# Tuning a minibinder against a bacterial NTF2 family protein

The surface this binder covers is mostly β-strand, with aromatic and aliphatic side chains bordered by charged residues and loops. It belongs to a bacterial nuclear transport factor 2 (NTF2) family protein, and the binder is a 63-residue miniprotein. Every structure and binding outcome described here is computed rather than measured.

Target sequence: MTEVIDRLVTAMNAHHLDAVTALIHQNYRSVQPAHPGRAFVGRDQMRANWEAMFAGIPDFHAAVTRSVQDGDTTWSEWHWSGTRSDGQPFEVRGVTLFRNHRRSDCSRATVFGGRRAAGCRHRRRR

Starting binder: MMTLSLESVELRREGDRIYLRLRVRASFDDPRFNQDKIVPTPVERVGDYQVNVMVEESDFRRR

Modelled complex:
């Protein structure tokens, strides 16, 4: 049970770009093994990508079919669907893994993705 | 017509490294055209923050 996943799904299905962005850590890092050229870092790039998604697929819909919490890591199975601008079906299946981070001791909200010092690109050396 | 289904998910942890392997099936009206795609995740990349392993309809040969 993950309230943050529910909030993300709601924001994605409302096409509410600001709400999606607010749920994402400022140093969000996306690793996309099936499409390595799509990897990126940063909330600004994430926002731009979702803006393009909503513009390109006006009927975009997302569903989480299963979600598991394992320590501070959340595993979620996704189904995205819609209609591309050329009329062809848009369909995505996949899994996301992300690390939850508490925003403060006084908050129960968890932000998706985040970059710890250990995750920096140089790993203290390069 | 093509539909996608997530046939299997394999997840293993070794400390801060994660192995993830998906099998996604593209199913067609004629099952002779059904296709599977297997997507392994490079272990050294999974430990940072978010790993998105997503397969879309354009990843399969259309009929």
């Amino acid at each position: 049970m993950t309230e943050v996943i529910d909030r993300l799904v709601t924001a994605m299905n409302a096409h509410h770009l600001d709400a999606v962005t607010a749920l994402i850590h400022q140093n969000y890092r996306s690793v996309q093994p099936a499409h390595p050229g799509r990897a990126f870092v940063g909330r600004d790039q994430m926002r731009a990508n979702w803006e393009a998604m909503f513009a390109g697929i006006p009927d975009f819909h997302a569903a989480v079919t299963r979600s598991v919490q394992d320590g501070d890591t959340t595993w979620s199975e996704w189904h995205w669907s819609g209609t591309r601008s050329d009329g062809q079906p848009f369909e995505v299946r996949g899994v996301t893994l992300f690390r939850n981070h508490r925003r403060s001791d006084c908050s129960r909200a968890t932000v998706f993705g985040g970059r710890r010092a250990a995750g920096c690109r140089h790993r203290r050396r390069r | 017509m093509m539909t996608l289904s997530l046939e299997s998910v394999e997840l293993r942890r070794e400390g801060d490294r994660i192995y993830l392997r998906l099998r996604v099936r593209a199913s067609f009206d004629d099952p002779r055209f059904n296709q599977d795609k297997i997507v392994p995740t490079p272990v050294e990349r999974v430990g940072d923050y978010q790993v998105n392993v997503m397969v879309e309809e354009s990843d399969f040969r259309r009929r």

Each variant is built from the current lead, the best design so far, and compared with it. Changes are always in the binder.

## M2S and E57D

M2S with E57D reduces predicted binding. Binder Met2 only grazes target Glu91, whereas loop residue Glu57 forms a salt bridge with target Arg84 and rests on Phe90. The shorter aspartate may not reach as well, but the variant has no reliable pose to check.

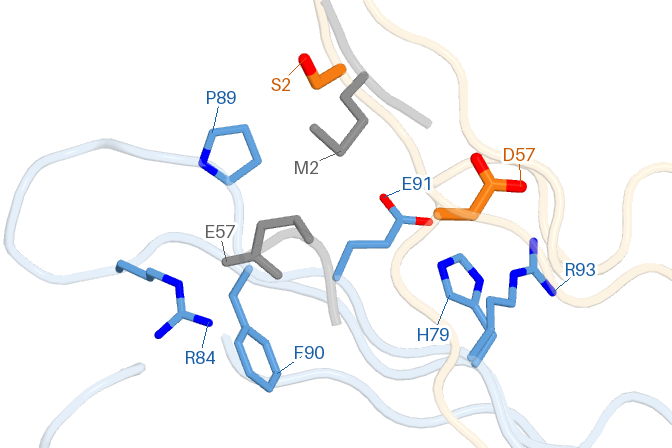
E57D and M2S on the earlier pose near target Arg84, Phe90 and Glu91, with old side chains gray, new ones orange and target residues blue. Here and below, any dashes link polar atoms that lie close in one sampled model; some don't hold up in repeat predictions, and the text doesn't count them.

## V9A and E56P

V9A and E56P together are expected to hurt, and leave the pose uncertain. Alanine shrinks the first-strand side chain lying against target Trp75 and Val95. Proline removes the fourth strand's salt bridges to target Arg38 and Arg84. Either could be responsible.

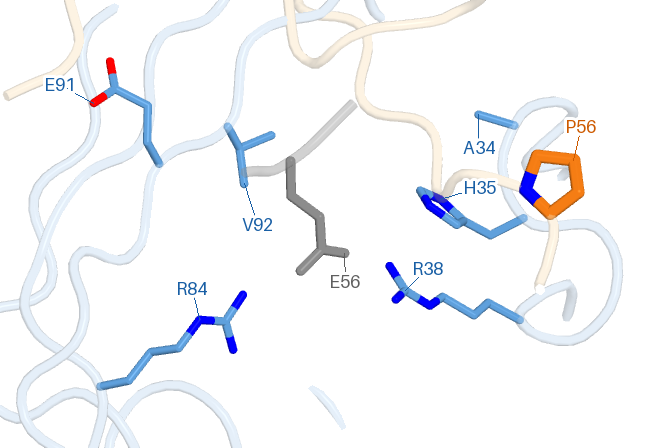
E56P on the earlier pose, near target Arg38 and Arg84.

## R13Y

R13Y improves predicted binding and becomes the current lead. On the first strand, arginine forms a salt bridge with target Asp70 and a hydrogen bond with Thr73. Tyrosine hydrogen-bonds only to Asp70, but binder Gly47 gains a backbone bond to target Arg99. The benefit may lie in how the neighbouring loop settles.

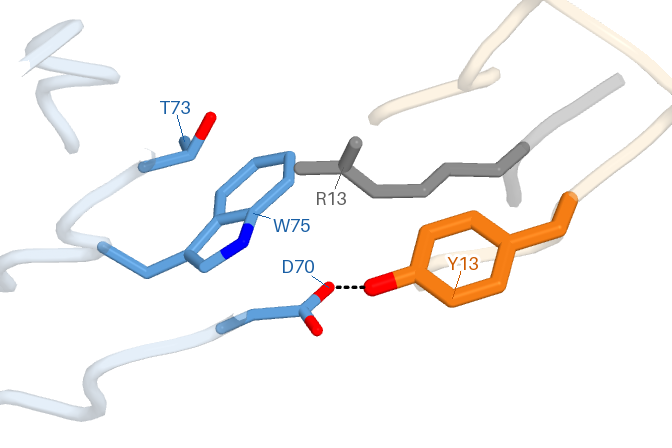
R13Y with target Asp70, Thr73 and Trp75.

## Y13P and Y49W

Predicted binding falls with Y13P and Y49W. Proline loses the bond to target Asp70. On the fourth strand, Trp49 leaves tyrosine's partners, target Arg29 and Val31, for Leu97, Phe98 and Arg99. Binder Gln50 also loses its bonds to target Tyr28 and Val31, so the new packing may come at a cost.

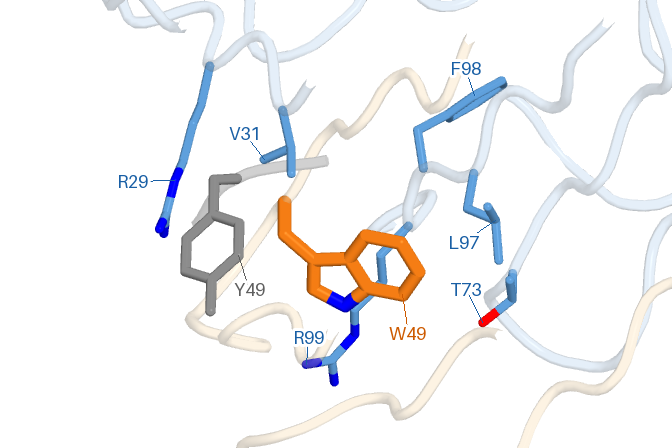
Y49W among target Arg29, Val31, Leu97 and Arg99.

## F33R, P40D and N52A

F33R, P40D and N52A leave predicted binding essentially unchanged, and the lead stays. Binder positions 33 and 40 have no lasting target contact. Ala52 keeps the backbone pairing with target Val31 but gives up asparagine's contacts with Ser30 and Thr96, which appear dispensable.

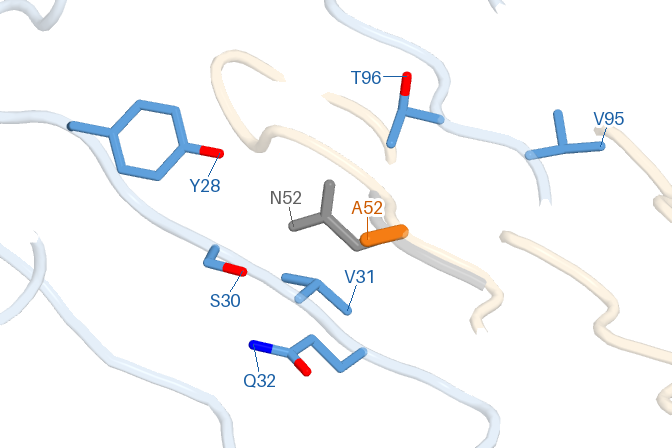
N52A beside target Ser30, Val31 and Thr96.

## Y13D and N52Q

With Y13D and N52Q, predicted binding drops sharply and no dependable pose emerges. Aspartate would put a negative charge near target Asp70, while glutamine lengthens a side chain beside target Ser30 and Thr96. Repulsion and crowding are both plausible.

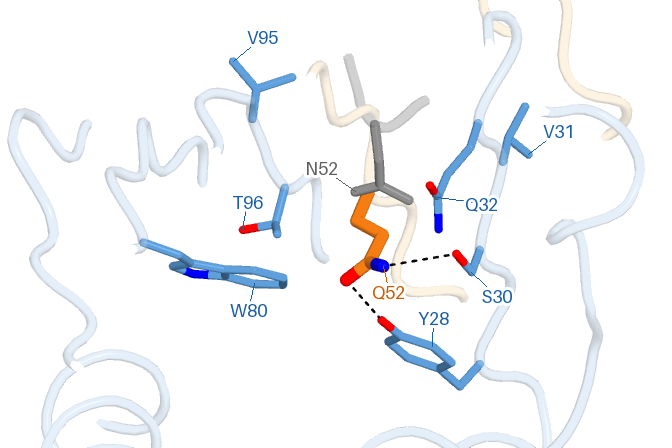
N52Q near target Ser30, Val31 and Thr96.

## Y13R and R62I

Y13R plus R62I is expected to hurt badly, and the pose becomes uncertain. The first change restores the starting arginine, so this is simply the starting binder with Ile62. That casts suspicion on R62I too, although binder Arg62's faint contact with target Gln88 hardly explains the loss.

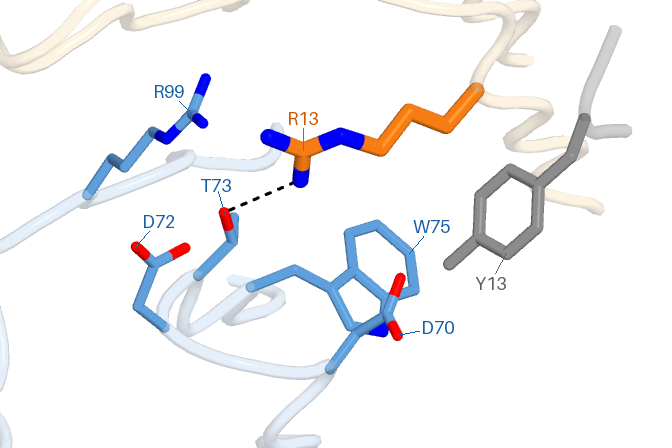
Y13R near target Asp70 and Thr73.

## P40D and N52A

P40D and N52A, this time without F33R, improve predicted binding and are carried forward. Asp40 still has no stable contact. Ala52 now packs against target Tyr28 and pairs its backbone with both Arg29 and Val31, while binder Asp48 gains bonds to target Asn27 and His101. A small side chain may let the strands fit more closely, though Asp40 could contribute.

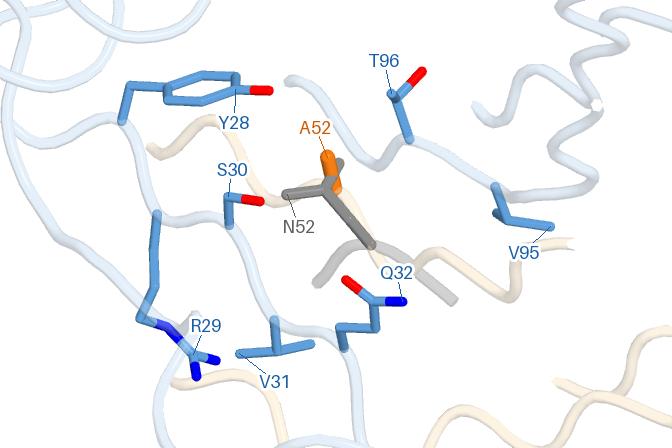
N52A with target Tyr28, Arg29 and Val31.

## Y13E

Y13E alone greatly reduces predicted binding. The bond to target Asp70 disappears, and further along the strand binder Leu4 loses its hold on target Glu91. Repulsion from Asp70 is a likely cause, consistent with the earlier aspartate variant.

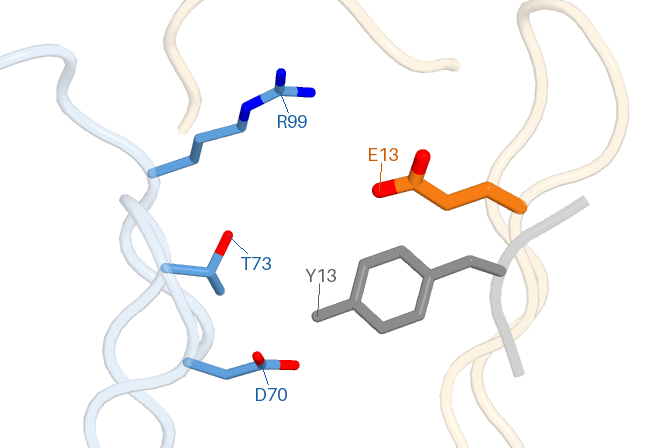
Y13E near target Asp70, Thr73 and Arg99.

## Y49L

Y49L causes a large loss of predicted binding, with no trustworthy pose. In the current lead, Tyr49 hydrogen-bonds to target Thr73 and lies against Leu97, Phe98 and Arg99. Leucine has neither the hydroxyl nor the flat ring, and both may matter here.

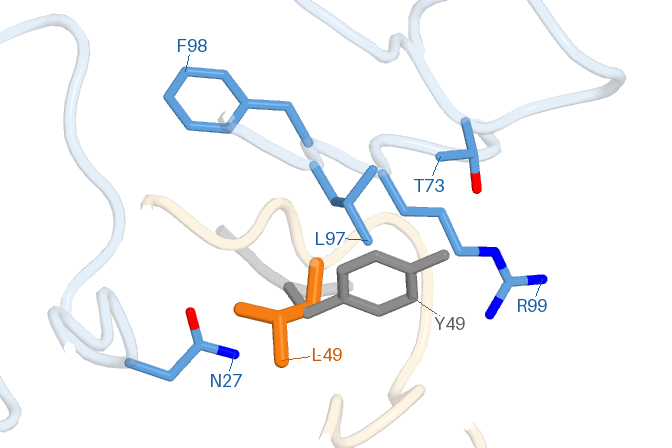
Y49L on the earlier pose, near target Thr73, Leu97 and Arg99.

## L4F and Q50M

Combining L4F and Q50M strongly reduces predicted binding and leaves the pose unresolved. Phenylalanine adds bulk where the first strand meets target Glu91 and Arg93. Methionine cannot reproduce the hydrogen bonds from Gln50's amide to the backbone of target Leu23 and His25. Their effects cannot be separated.

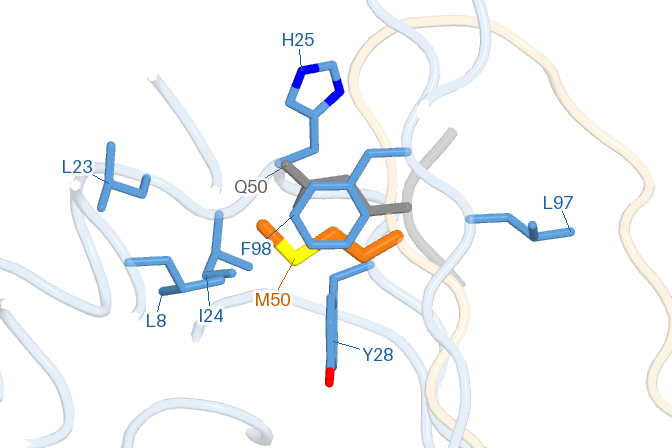
Q50M on the earlier pose, near target Leu23, His25 and Tyr28.

## L11R, P42T and E57G

L11R, P42T and E57G are expected to help, and give the new lead. Arg11 retains leucine's contact with target Trp75 but not Leu97, and Thr42 loses a backbone bond to target Arg29. Gly57 keeps only its backbone pairing with target Glu91, so its predecessor's salt bridge is not essential. Binder Ile18 and Leu20 gain contact with target Trp75, and binder Asp59 bridges to target Arg38, which may outweigh the losses.

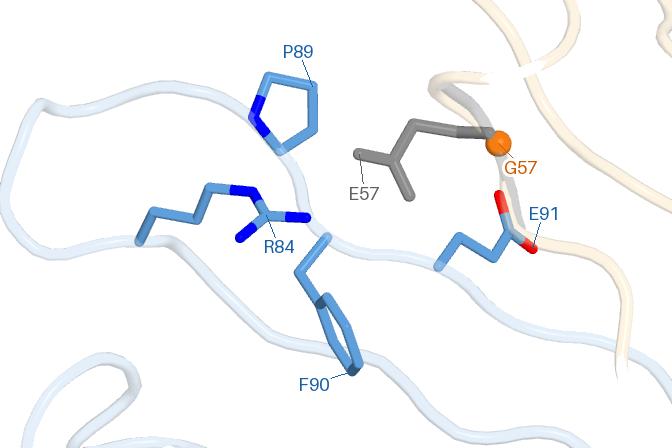
E57G beside target Arg84, Phe90 and Glu91.

## R11E

Predicted binding is much reduced by R11E. Glutamate trades packing on target Trp75 for a hydrogen bond to Thr73 and a salt bridge to Arg99. The pose shifts, and binder Leu4 slides from target Glu91 and Arg93 to Gly94 and Val95. Attractive new contacts can apparently pull a strand out of place.

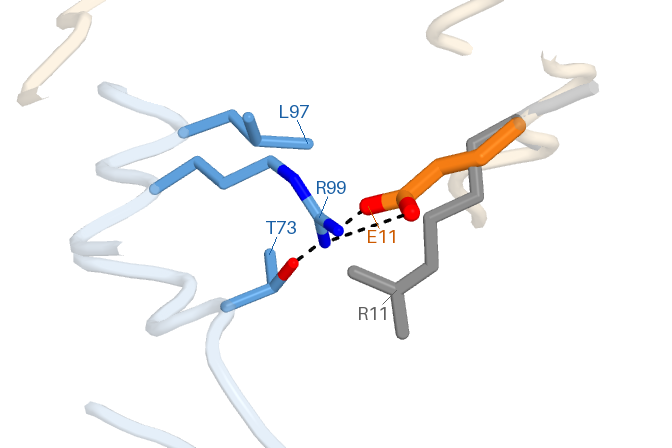
R11E near target Thr73 and Arg99, with the old binder laid onto the new pose.

## F33R and G57N

F33R with G57N improves predicted binding, and both are kept. Arg33 again stays clear of the target. Asn57 preserves the pairing with target Glu91, adds a hydrogen bond to Pro89's backbone and packs against Phe90, making it the likelier contributor. Binder Arg11 also gains a salt bridge to target Asp70.

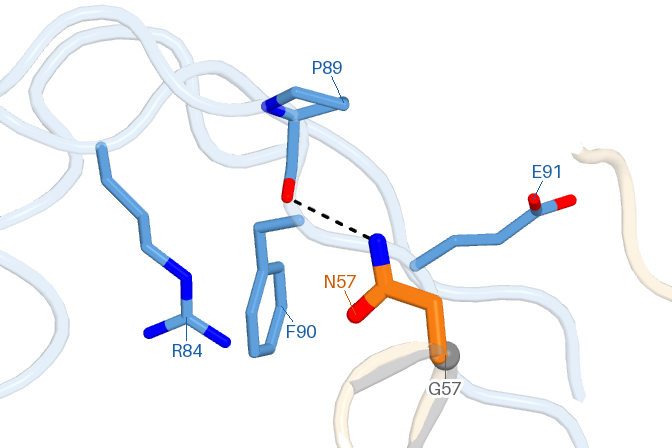
G57N with target Pro89, Phe90 and Glu91.

## L4F and D48E

L4F and D48E are expected to hurt considerably. Phe4 touches the same target residues as leucine but loses the backbone bond to Glu91. In the loop before the fourth strand, Glu48 loses aspartate's bonds to target Asn27 and His101. Both larger side chains may disturb backbone alignment.

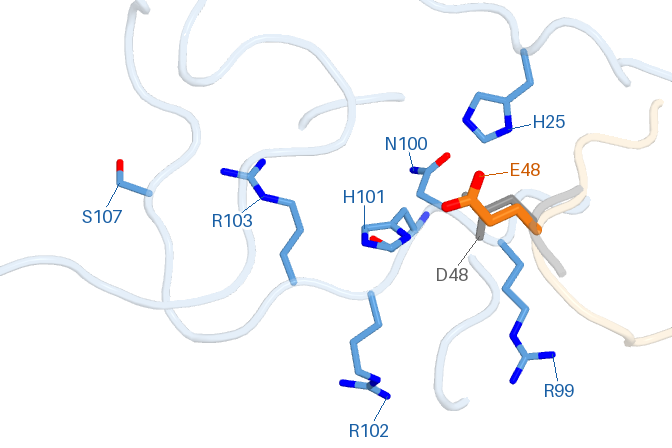
D48E near target His25, Asn100 and His101.

## L4Y, D48E and M54W

L4Y, D48E and M54W lower predicted binding steeply. Tyr4 likewise loses the bond to target Glu91. Glu48 hydrogen-bonds to target His25 and His101 but again misses Asn27. Trp54 keeps methionine's packing against target Trp78, Trp80, Val92 and Gly94, and adds Gln32 and Thr96. The other changes obscure whether tryptophan itself suits this site.

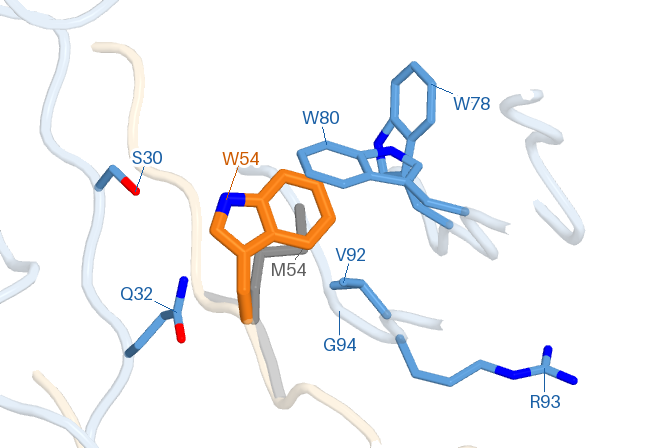
M54W among target Gln32, Trp78, Trp80 and Val92.

## T3E, Q50M and N57P

Predicted binding suffers heavily with T3E, Q50M and N57P. Binder position 3 merely brushes target Glu91 before and after. Met50 retains much of its packing but loses the bonds to target Leu23 and His25. Pro57, lacking a backbone NH, no longer pairs with target Glu91 and also loses Pro89 and Phe90. These missing hydrogen bonds probably explain the decline.

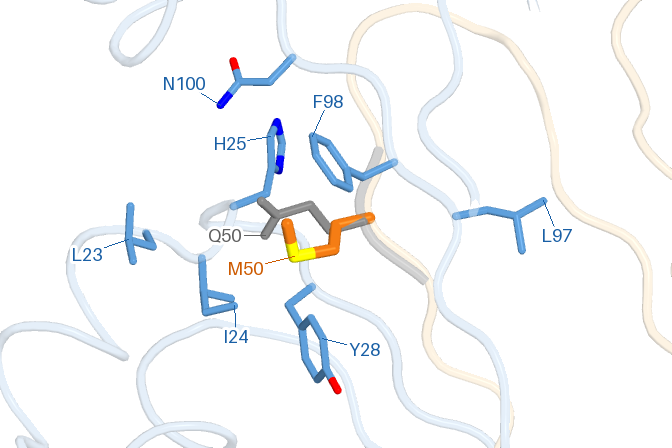
Q50M near target Leu23, His25 and Tyr28.

## R45M and D48L

R45M and D48L improve predicted binding and are retained. In the binder's loop, Met45 gives up a salt bridge to target Asp72 but removes a positive charge close to Arg99. Leu48 packs against target His25, Arg99, Asn100 and His101 and, unlike glutamate, keeps the backbone bond to Asn27. Less repulsion, better packing or both could account for the gain.

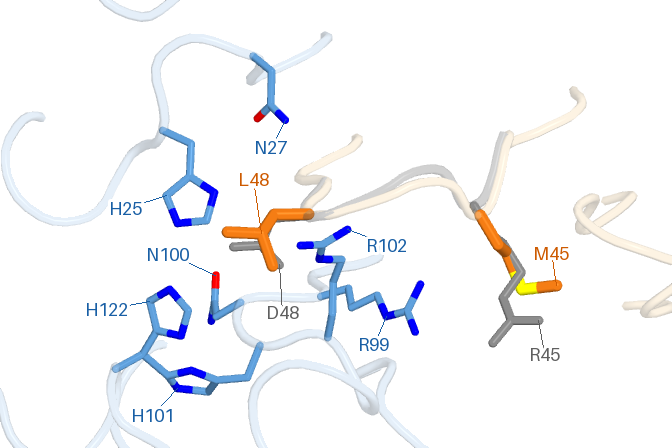
D48L and R45M with target His25, Asn27, Arg99 and His101.

## The resulting design

That variant is the best overall, with a confidently modelled interface and far better predicted binding than the start. It carries L11R, R13Y, F33R, P40D, P42T, R45M, D48L, N52A and E57N.

Final binder: MMTLSLESVERRYEGDRIYLRLRVRASFDDPRRNQDKIVDTTVEMVGLYQVAVMVENSDFRRR

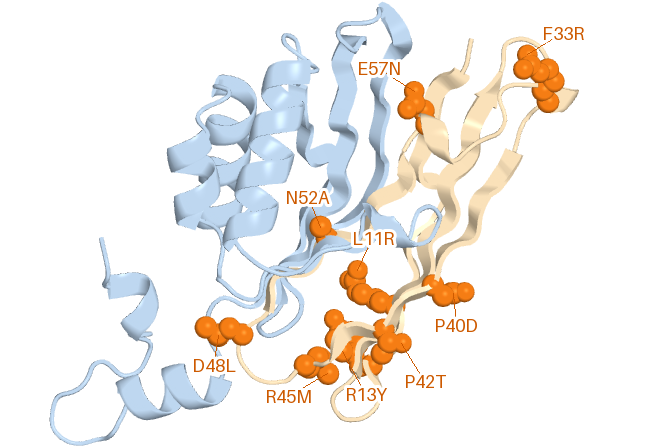
The final complex, with the target pale blue, the binder pale orange and side chains that differ from the start as orange spheres.

## What this target wants

The predictions favor a binder whose fourth strand pairs with target backbone on both sides, along Arg29 and Val31 and along Glu91 to Arg99. On that strand, they favor tyrosine at 49 to reach target Thr73, a hydrogen-bonding glutamine at 50 and a small alanine at 52. Binder Met54 supplies hydrophobic packing against target Trp78 and Trp80, and Glu56 an acid for target Arg38 and Arg84. In the flanking loops, the favored designs have uncharged Met45 and Leu48, and an asparagine at 57 that bonds to target backbone.

On the binder's first two strands, the models favor leucine at 4, aliphatic side chains over target Trp75, Val95 and Leu97, and Arg11 and Tyr13 facing target Asp70. They disfavor acids at 11 or 13 and leucine at 49. On weaker evidence from combined changes, they also argue against aromatics at 4, glutamate at 48, methionine at 50, isoleucine at 62 and proline at 13, 56 or 57.